# Mutating a minibinder against a nuclear transport factor 2 family protein

The target is a nuclear transport factor 2 family protein from Bacteroidota.

Target sequence: MKKFILLMISCSLYGATSMAQTSDEAVKKTINRLFDAMRNSDSVEILSVFTPDAMMQSIMNDKEGKTSLRKNQVQQFASAIGKMAKGAADEQIEFETIKLDGELAFAWTPYRFILNGKYSHSGVDAFCLVKLNGEWKIQYLIDTRRK

Starting binder sequence: QESLIDKLRQKLMDAVYDVVSSDDPNSFEQLEKKVEHEIEIAEKRAEENDSAELRELLDALEELLKLVRKAIKSGKHSSGQPLFDFVVAKFFIF

Predicted structure:
Amino acid sequence: MKKFILLMISCSLYGATSMAQTSDEAVKKTINRLFDAMRNSDSVEILSVFTPDAMMQSIMNDKEGKTSLRKNQVQQFASAIGKMAKGAADEQIEFETIKLDGELAFAWTPYRFILNGKYSHSGVDAFCLVKLNGEWKIQYLIDTRRK
Amino acid sequence: QESLIDKLRQKLMDAVYDVVSSDDPNSFEQLEKKVEHEIEIAEKRAEENDSAELRELLDALEELLKLVRKAIKSGKHSSGQPLFDFVVAKFFIF
Repeated sequence: MKKFILLMISCSLYGATSMAQTSDEAVKKTINRLFDAMRNSDSVEILSVFTPDAMMQSIMNDKEGKTSLRKNQVQQFASAIGKMAKGAADEQIEFETIKLDGELAFAWTPYRFILNGKYSHSGVDAFCLVKLNGEWKIQYLIDTRRK
Repeated sequence: QESLIDKLRQKLMDAVYDVVSSDDPNSFEQLEKKVEHEIEIAEKRAEENDSAELRELLDALEELLKLVRKAIKSGKHSSGQPLFDFVVAKFFIF
């Protein structure tokens, strides 16, 4: 009876922890699918992790330090990556922050970009994701770029 | 929405990709001339309506031109794929 009660408590605690990690893990899975698809030059998989009307932007600075926004069309991004040498686009991230509210998620991922095995730049990716038909998709992605 | 700068970035990517697929021994020199021409167009547009986006494009084009000229001088005409990968990373990846 004590062993059975301890097992029931342990399973209950494991189940609760698993559900919390499963929520974060599902968001992480979508984001990791993006970067794995980039490493594989897989344009179809890249497109699959975005919503149909998703937007991508980059915060850019010129030589004088003036800030501008670059808009990237998701389809052009996916097509361009699909033509790169496999393994050339290697973005390495950390999941610093993930926040969820039902069908909305936000992720803050510091990154390093390795181009053909050589360090290129770093920065932070900021993701807004939506859960559609049980799947997390990227609706908005904006980044900074630092040397 | 598609901007003029987006069209210029796509045109540049297509021109560099043609070098990847080309058997023409002069493909890098042809690319050099195309990049020089795009710089001239971008400079004229900057005189008309300067923007941070256009200056960023010019900086990227100048960097590309240096890499193309280096490839020509080194005789490594089969280095189109790394050049294309650089263009994508510069213009289409964050």

Every structure and every effect on binding described here comes from computation, not from measurement.

## Round 1

What does E53N, in the binder's third helix, do to binding?

Prediction: Modelled affinity is essentially unchanged, and the starting design stays. Glu53 only grazes target Ser68 and Leu69, whereas Asn53 hydrogen bonds to Ser68. A polar bond at the fringe may gain little over bonding to water.

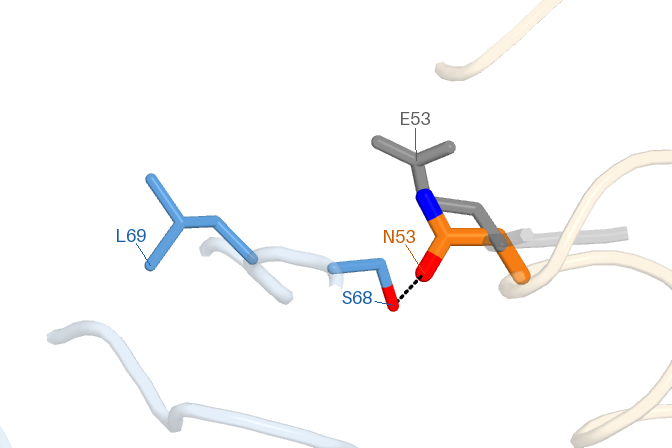
E53N beside target Ser68 and Leu69, with the old side chain gray, the new one orange and target residues blue. In every panel, a dashed line is a polar contact in that particular model; the discussion ignores those that don't recur across predictions.

## Round 2

How does F92I, in the fourth helix, fare?

Prediction: The modelled interface improves, making this the best design so far. Phe92 rests on target Ala80, while Ile92 lies against target Gln76 and Phe77. The smaller, branched side chain may fit this target helix better, although binder Met13 also loses contact with Ala80.

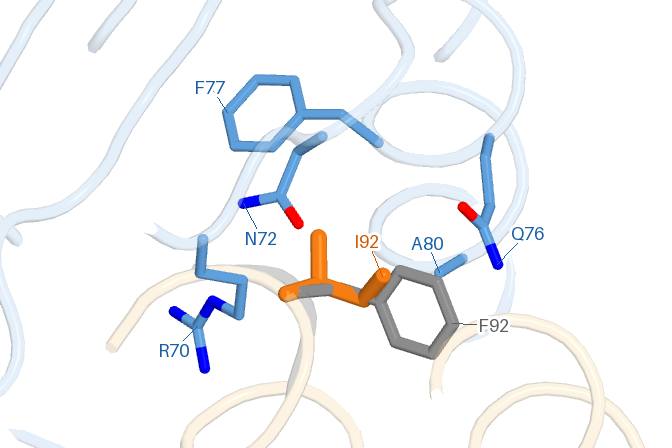
F92I among target Arg70, Asn72, Gln76, Phe77 and Ala80.

## Round 3

What happens when D59Q removes a charge from the third helix?

Prediction: Computed binding holds about level, and the mutation is not kept. Gln59 still touches target Lys63 but lacks the salt bridge that Asp59 makes, suggesting that this charge pair contributes little.

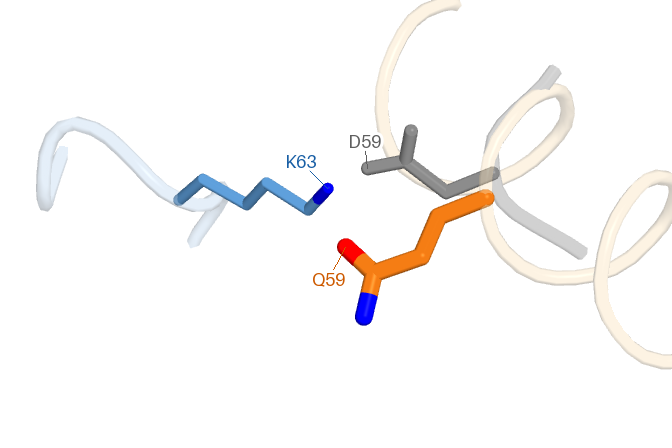
D59Q next to target Lys63.

## Round 4

What is the effect of F94P, at the binder's C-terminus?

Prediction: The variant is a poorer predicted binder, so Phe94 stays. In the model of the best design so far, Phe94 only brushes target Ser58, Arg70, Phe113 and His121. Pro94 settles against target Met56, Phe77 and Asp143, so these contacts alone do not explain the decline.

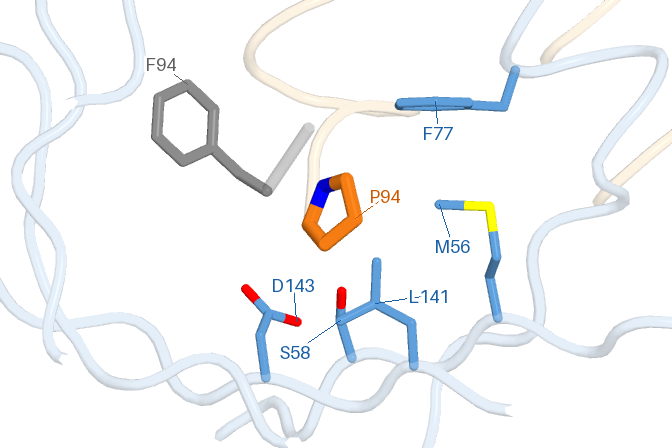
F94P, with the old binder laid onto the new pose, near target Met56, Ser58, Phe77, Leu141 and Asp143.

## Round 5

Does F84L, in the fourth helix, alter binding?

Prediction: Modelled affinity falls sharply, and Phe84 is retained. Both side chains lean on target Lys83, but binder Lys90 loses its backbone hydrogen bond to target Arg70. The broad aromatic ring may help position the helix for that bond.

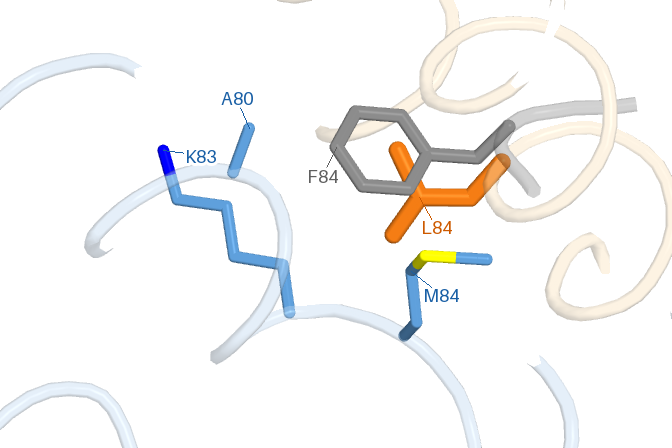
F84L alongside target Ala80, Lys83 and Met84.

## Round 6

What follows when A52K puts a long, charged side chain on the third helix?

Prediction: The mutation is predicted to diminish binding greatly and is dropped. Ala52 sits against target Lys66; Lys52 keeps that contact and also reaches target Asn61 and Asp62. The added bulk and charge may be hard to accommodate so near a target lysine.

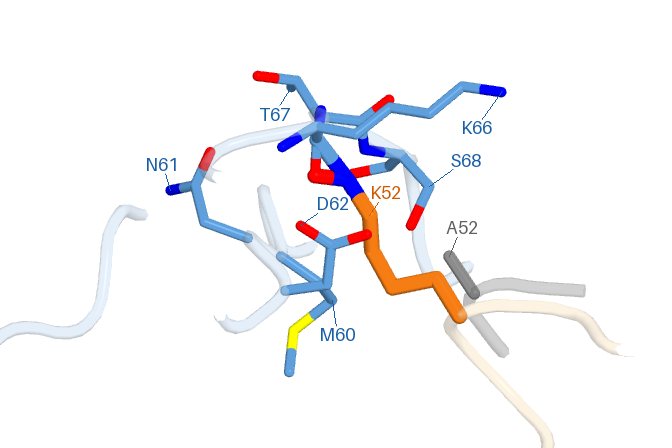
A52K with target Met60, Asn61, Asp62, Lys66 and Ser68.

## Round 7

How does the design respond to Y17R, in the first helix?

Prediction: The modelled interface deteriorates badly, so Tyr17 remains. Tyrosine lies along target Lys83. Arginine keeps the contact but brings two positive charges together, making repulsion the likely cause.

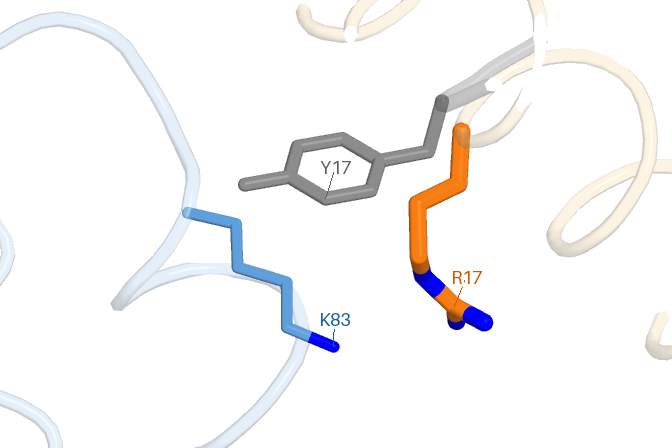
Y17R beside target Lys83.

## Round 8

What about D6N, also in the first helix?

Prediction: This mutation is predicted to boost binding, and it joins F92I in the best design so far. Asp6 hardly reaches target Lys71, whereas Asn6 hydrogen bonds to its backbone, plausibly because an amide can donate a hydrogen bond and a carboxylate cannot. Binder Arg55 also gains a salt bridge to target Glu64, which may contribute.

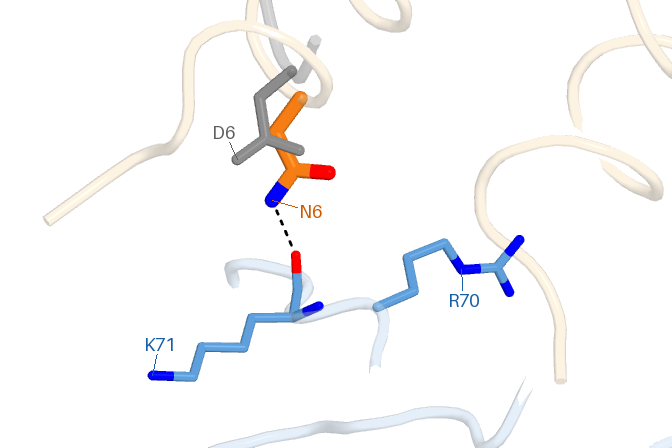
D6N near target Arg70 and Lys71.

## Round 9

What does the terminal mutation F94P do with binder Asn6 in place?

Prediction: It gives a far poorer predicted binder and is discarded. In this model, Phe94 nestles among target Phe35, Met38, Met56, Phe77, Glu91, Asp125, Leu141 and Asp143, with a backbone hydrogen bond to His121. Proline retains only Met56, Phe77 and Asp143, probably leaving much of this pocket unfilled. Binder Glu2 and Lys90 also lose hydrogen bonds, though binder Ile93 gains one.

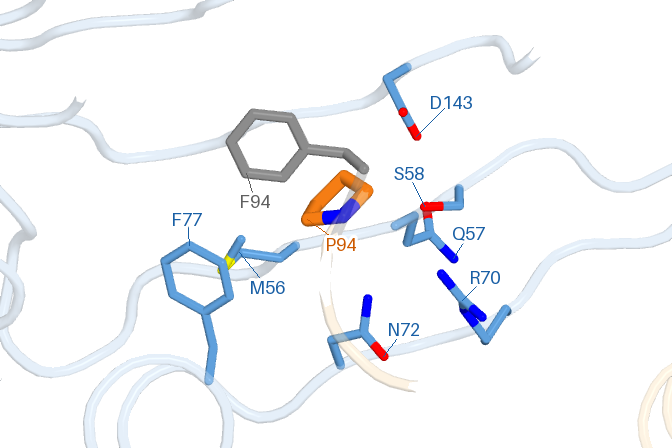
F94P among target Met56, Ser58, Arg70, Asn72, Phe77 and Asp143.

## Round 10

How does A89V, in the fourth helix, turn out?

Prediction: Predicted affinity falls, and Ala89 stays. Valine preserves alanine's contact with target Leu115 and its backbone hydrogen bond to target Arg145, and also touches target Phe113. Another backbone bond to Arg145 shifts from binder Lys90 to Ile93, suggesting that the extra bulk nudges the binder's tail.

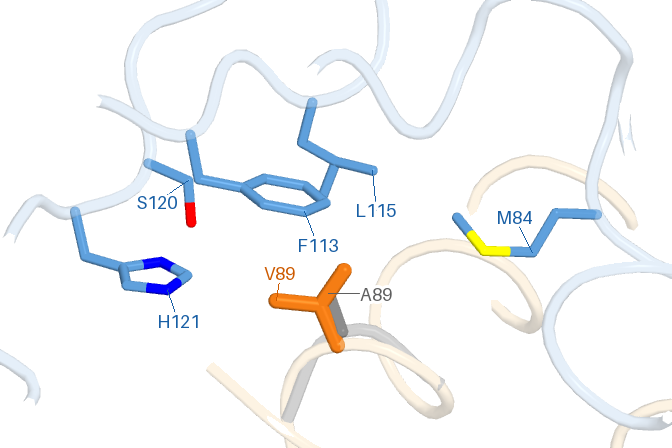
A89V with target Met84, Phe113, Leu115, Ser120 and His121.

## Round 11

What results from D85A, one turn earlier in that helix?

Prediction: Expected binding is greatly diminished, so Asp85 is kept. The aspartate touches target Met84 and Ala88, and hydrogen bonds to target Asn116 and the backbone of target Ala85. Its replacement meets only target Leu115, and binder Gln81 loses its hold on target Lys83 and Ala85. New nonpolar contacts elsewhere apparently cannot replace this polar anchor.

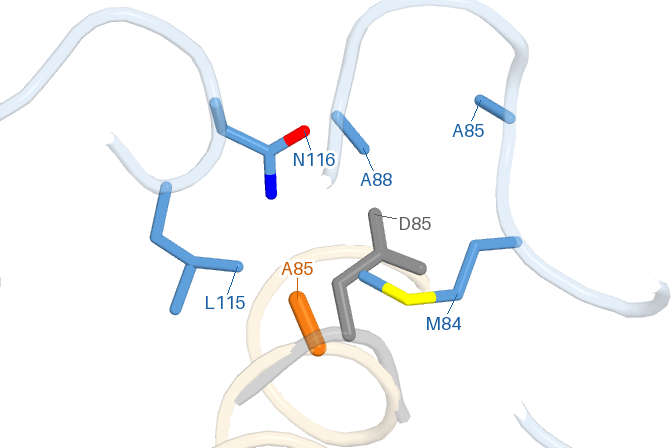
The binder's D85A beside target Met84, Ala85, Ala88, Leu115 and Asn116.

## Round 12

What does I93K do in the binder's tail?

Prediction: The modelled interface deteriorates, and Ile93 remains. Isoleucine tucks against target Ile81, Met84 and Phe113, with a backbone hydrogen bond to target Arg70. Lysine instead hydrogen bonds to target Tyr111 and forms a salt bridge with target Asp143, close to the target's positive Arg145. Lost hydrophobic packing and charge repulsion probably outweigh the new bonds.

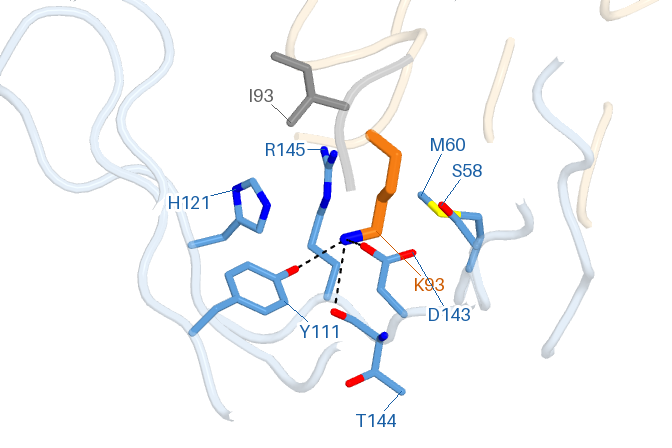
I93K among target Ser58, Tyr111, His121, Asp143 and Arg145.

## Round 13

Does adding a hydroxyl through F86Y, in the fourth helix, change anything?

Prediction: Computed affinity falls steeply, and the mutation is set aside. Either ring makes only glancing contact with target Leu115. Binder Glu2 loses its hydrogen bond to target Gln76, but the contacts do not account for so large an effect.

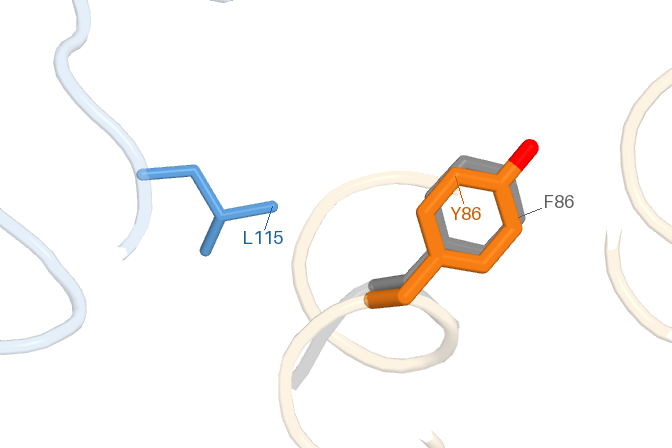
F86Y near target Leu115.

## Round 14

How does N6H, in the first helix, compare with the best design so far?

Prediction: It is a poorer predicted binder, so Asn6 stays. Histidine merely skims target Lys71 and Gln76, and its ring seems ill placed to reproduce asparagine's bond to the Lys71 backbone. Among other shifts, binder Gln10 replaces Glu2 in bonding to target Gln76.

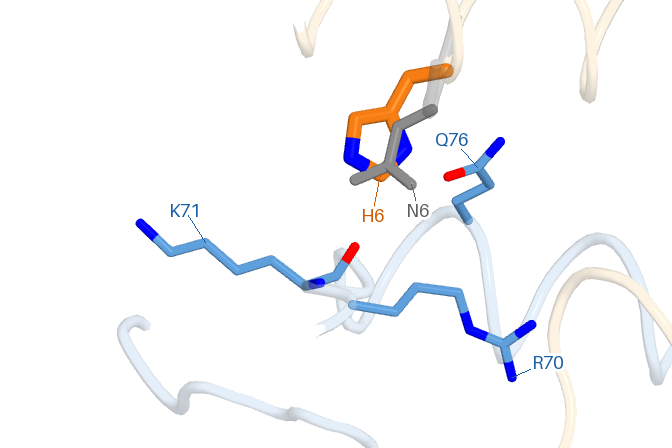
N6H beside target Arg70, Lys71 and Gln76.

## Round 15

What happens with R9F, one turn along the first helix?

Prediction: The modelled interface deteriorates severely, and Arg9 is retained. Both side chains rest against target Arg70, but with phenylalanine, binder Ile93 loses its backbone hydrogen bond to that residue. The ring may disturb how Arg70 meets the binder's tail.

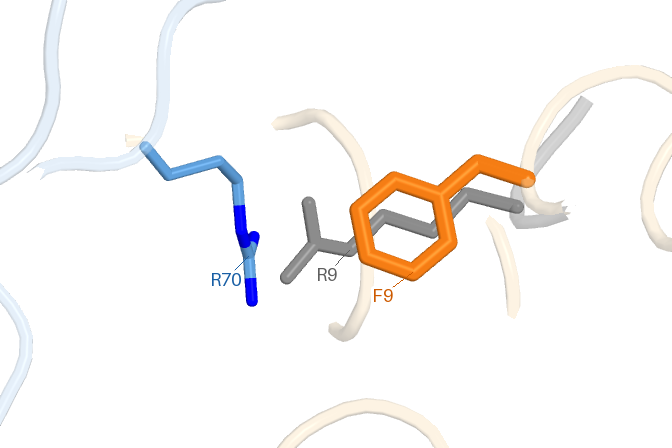
R9F next to target Arg70.

## The resulting design

The best design overall carries D6N and F92I and is a better predicted binder than the start, with a confidently modelled interface.

Final binder sequence: QESLINKLRQKLMDAVYDVVSSDDPNSFEQLEKKVEHEIEIAEKRAEENDSAELRELLDALEELLKLVRKAIKSGKHSSGQPLFDFVVAKFIIF

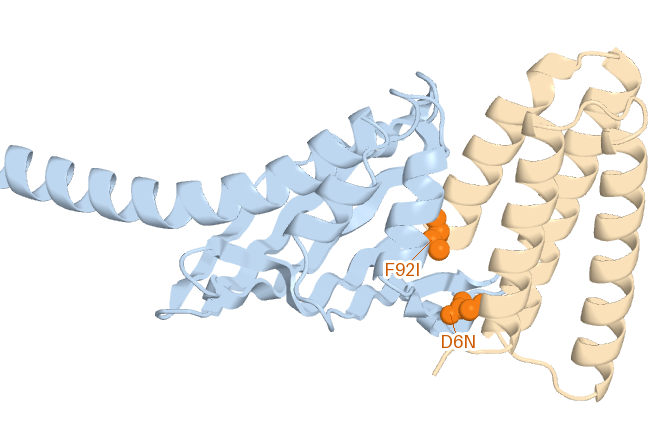
The final complex, with the target pale blue, the binder pale orange and the side chains changed by D6N and F92I as orange spheres.

## What does this target want from a binder?

The predictions favor an interface carried by the binder's fourth helix and hydrophobic tail: branched Ile92 against target Gln76 and Phe77, nonpolar Ile93 against target Ile81, Met84 and Phe113, and a large aromatic Phe94 in the pocket. Along that helix, they favor Asp85 for its hydrogen bonds, a small Ala89, and phenylalanine at 84 and 86, although the preference at 86 is unexplained.

Elsewhere on the binder, the models prefer an amide at 6, arginine at 9, uncharged tyrosine at 17 and a small residue at 52, while 53 and 59 tolerate the amides tried. They disfavor new positive charges at binder positions 17, 52 and 93, proline at 94, and mutations that cost the binder's C-terminal stretch its backbone hydrogen bonds to target Arg70.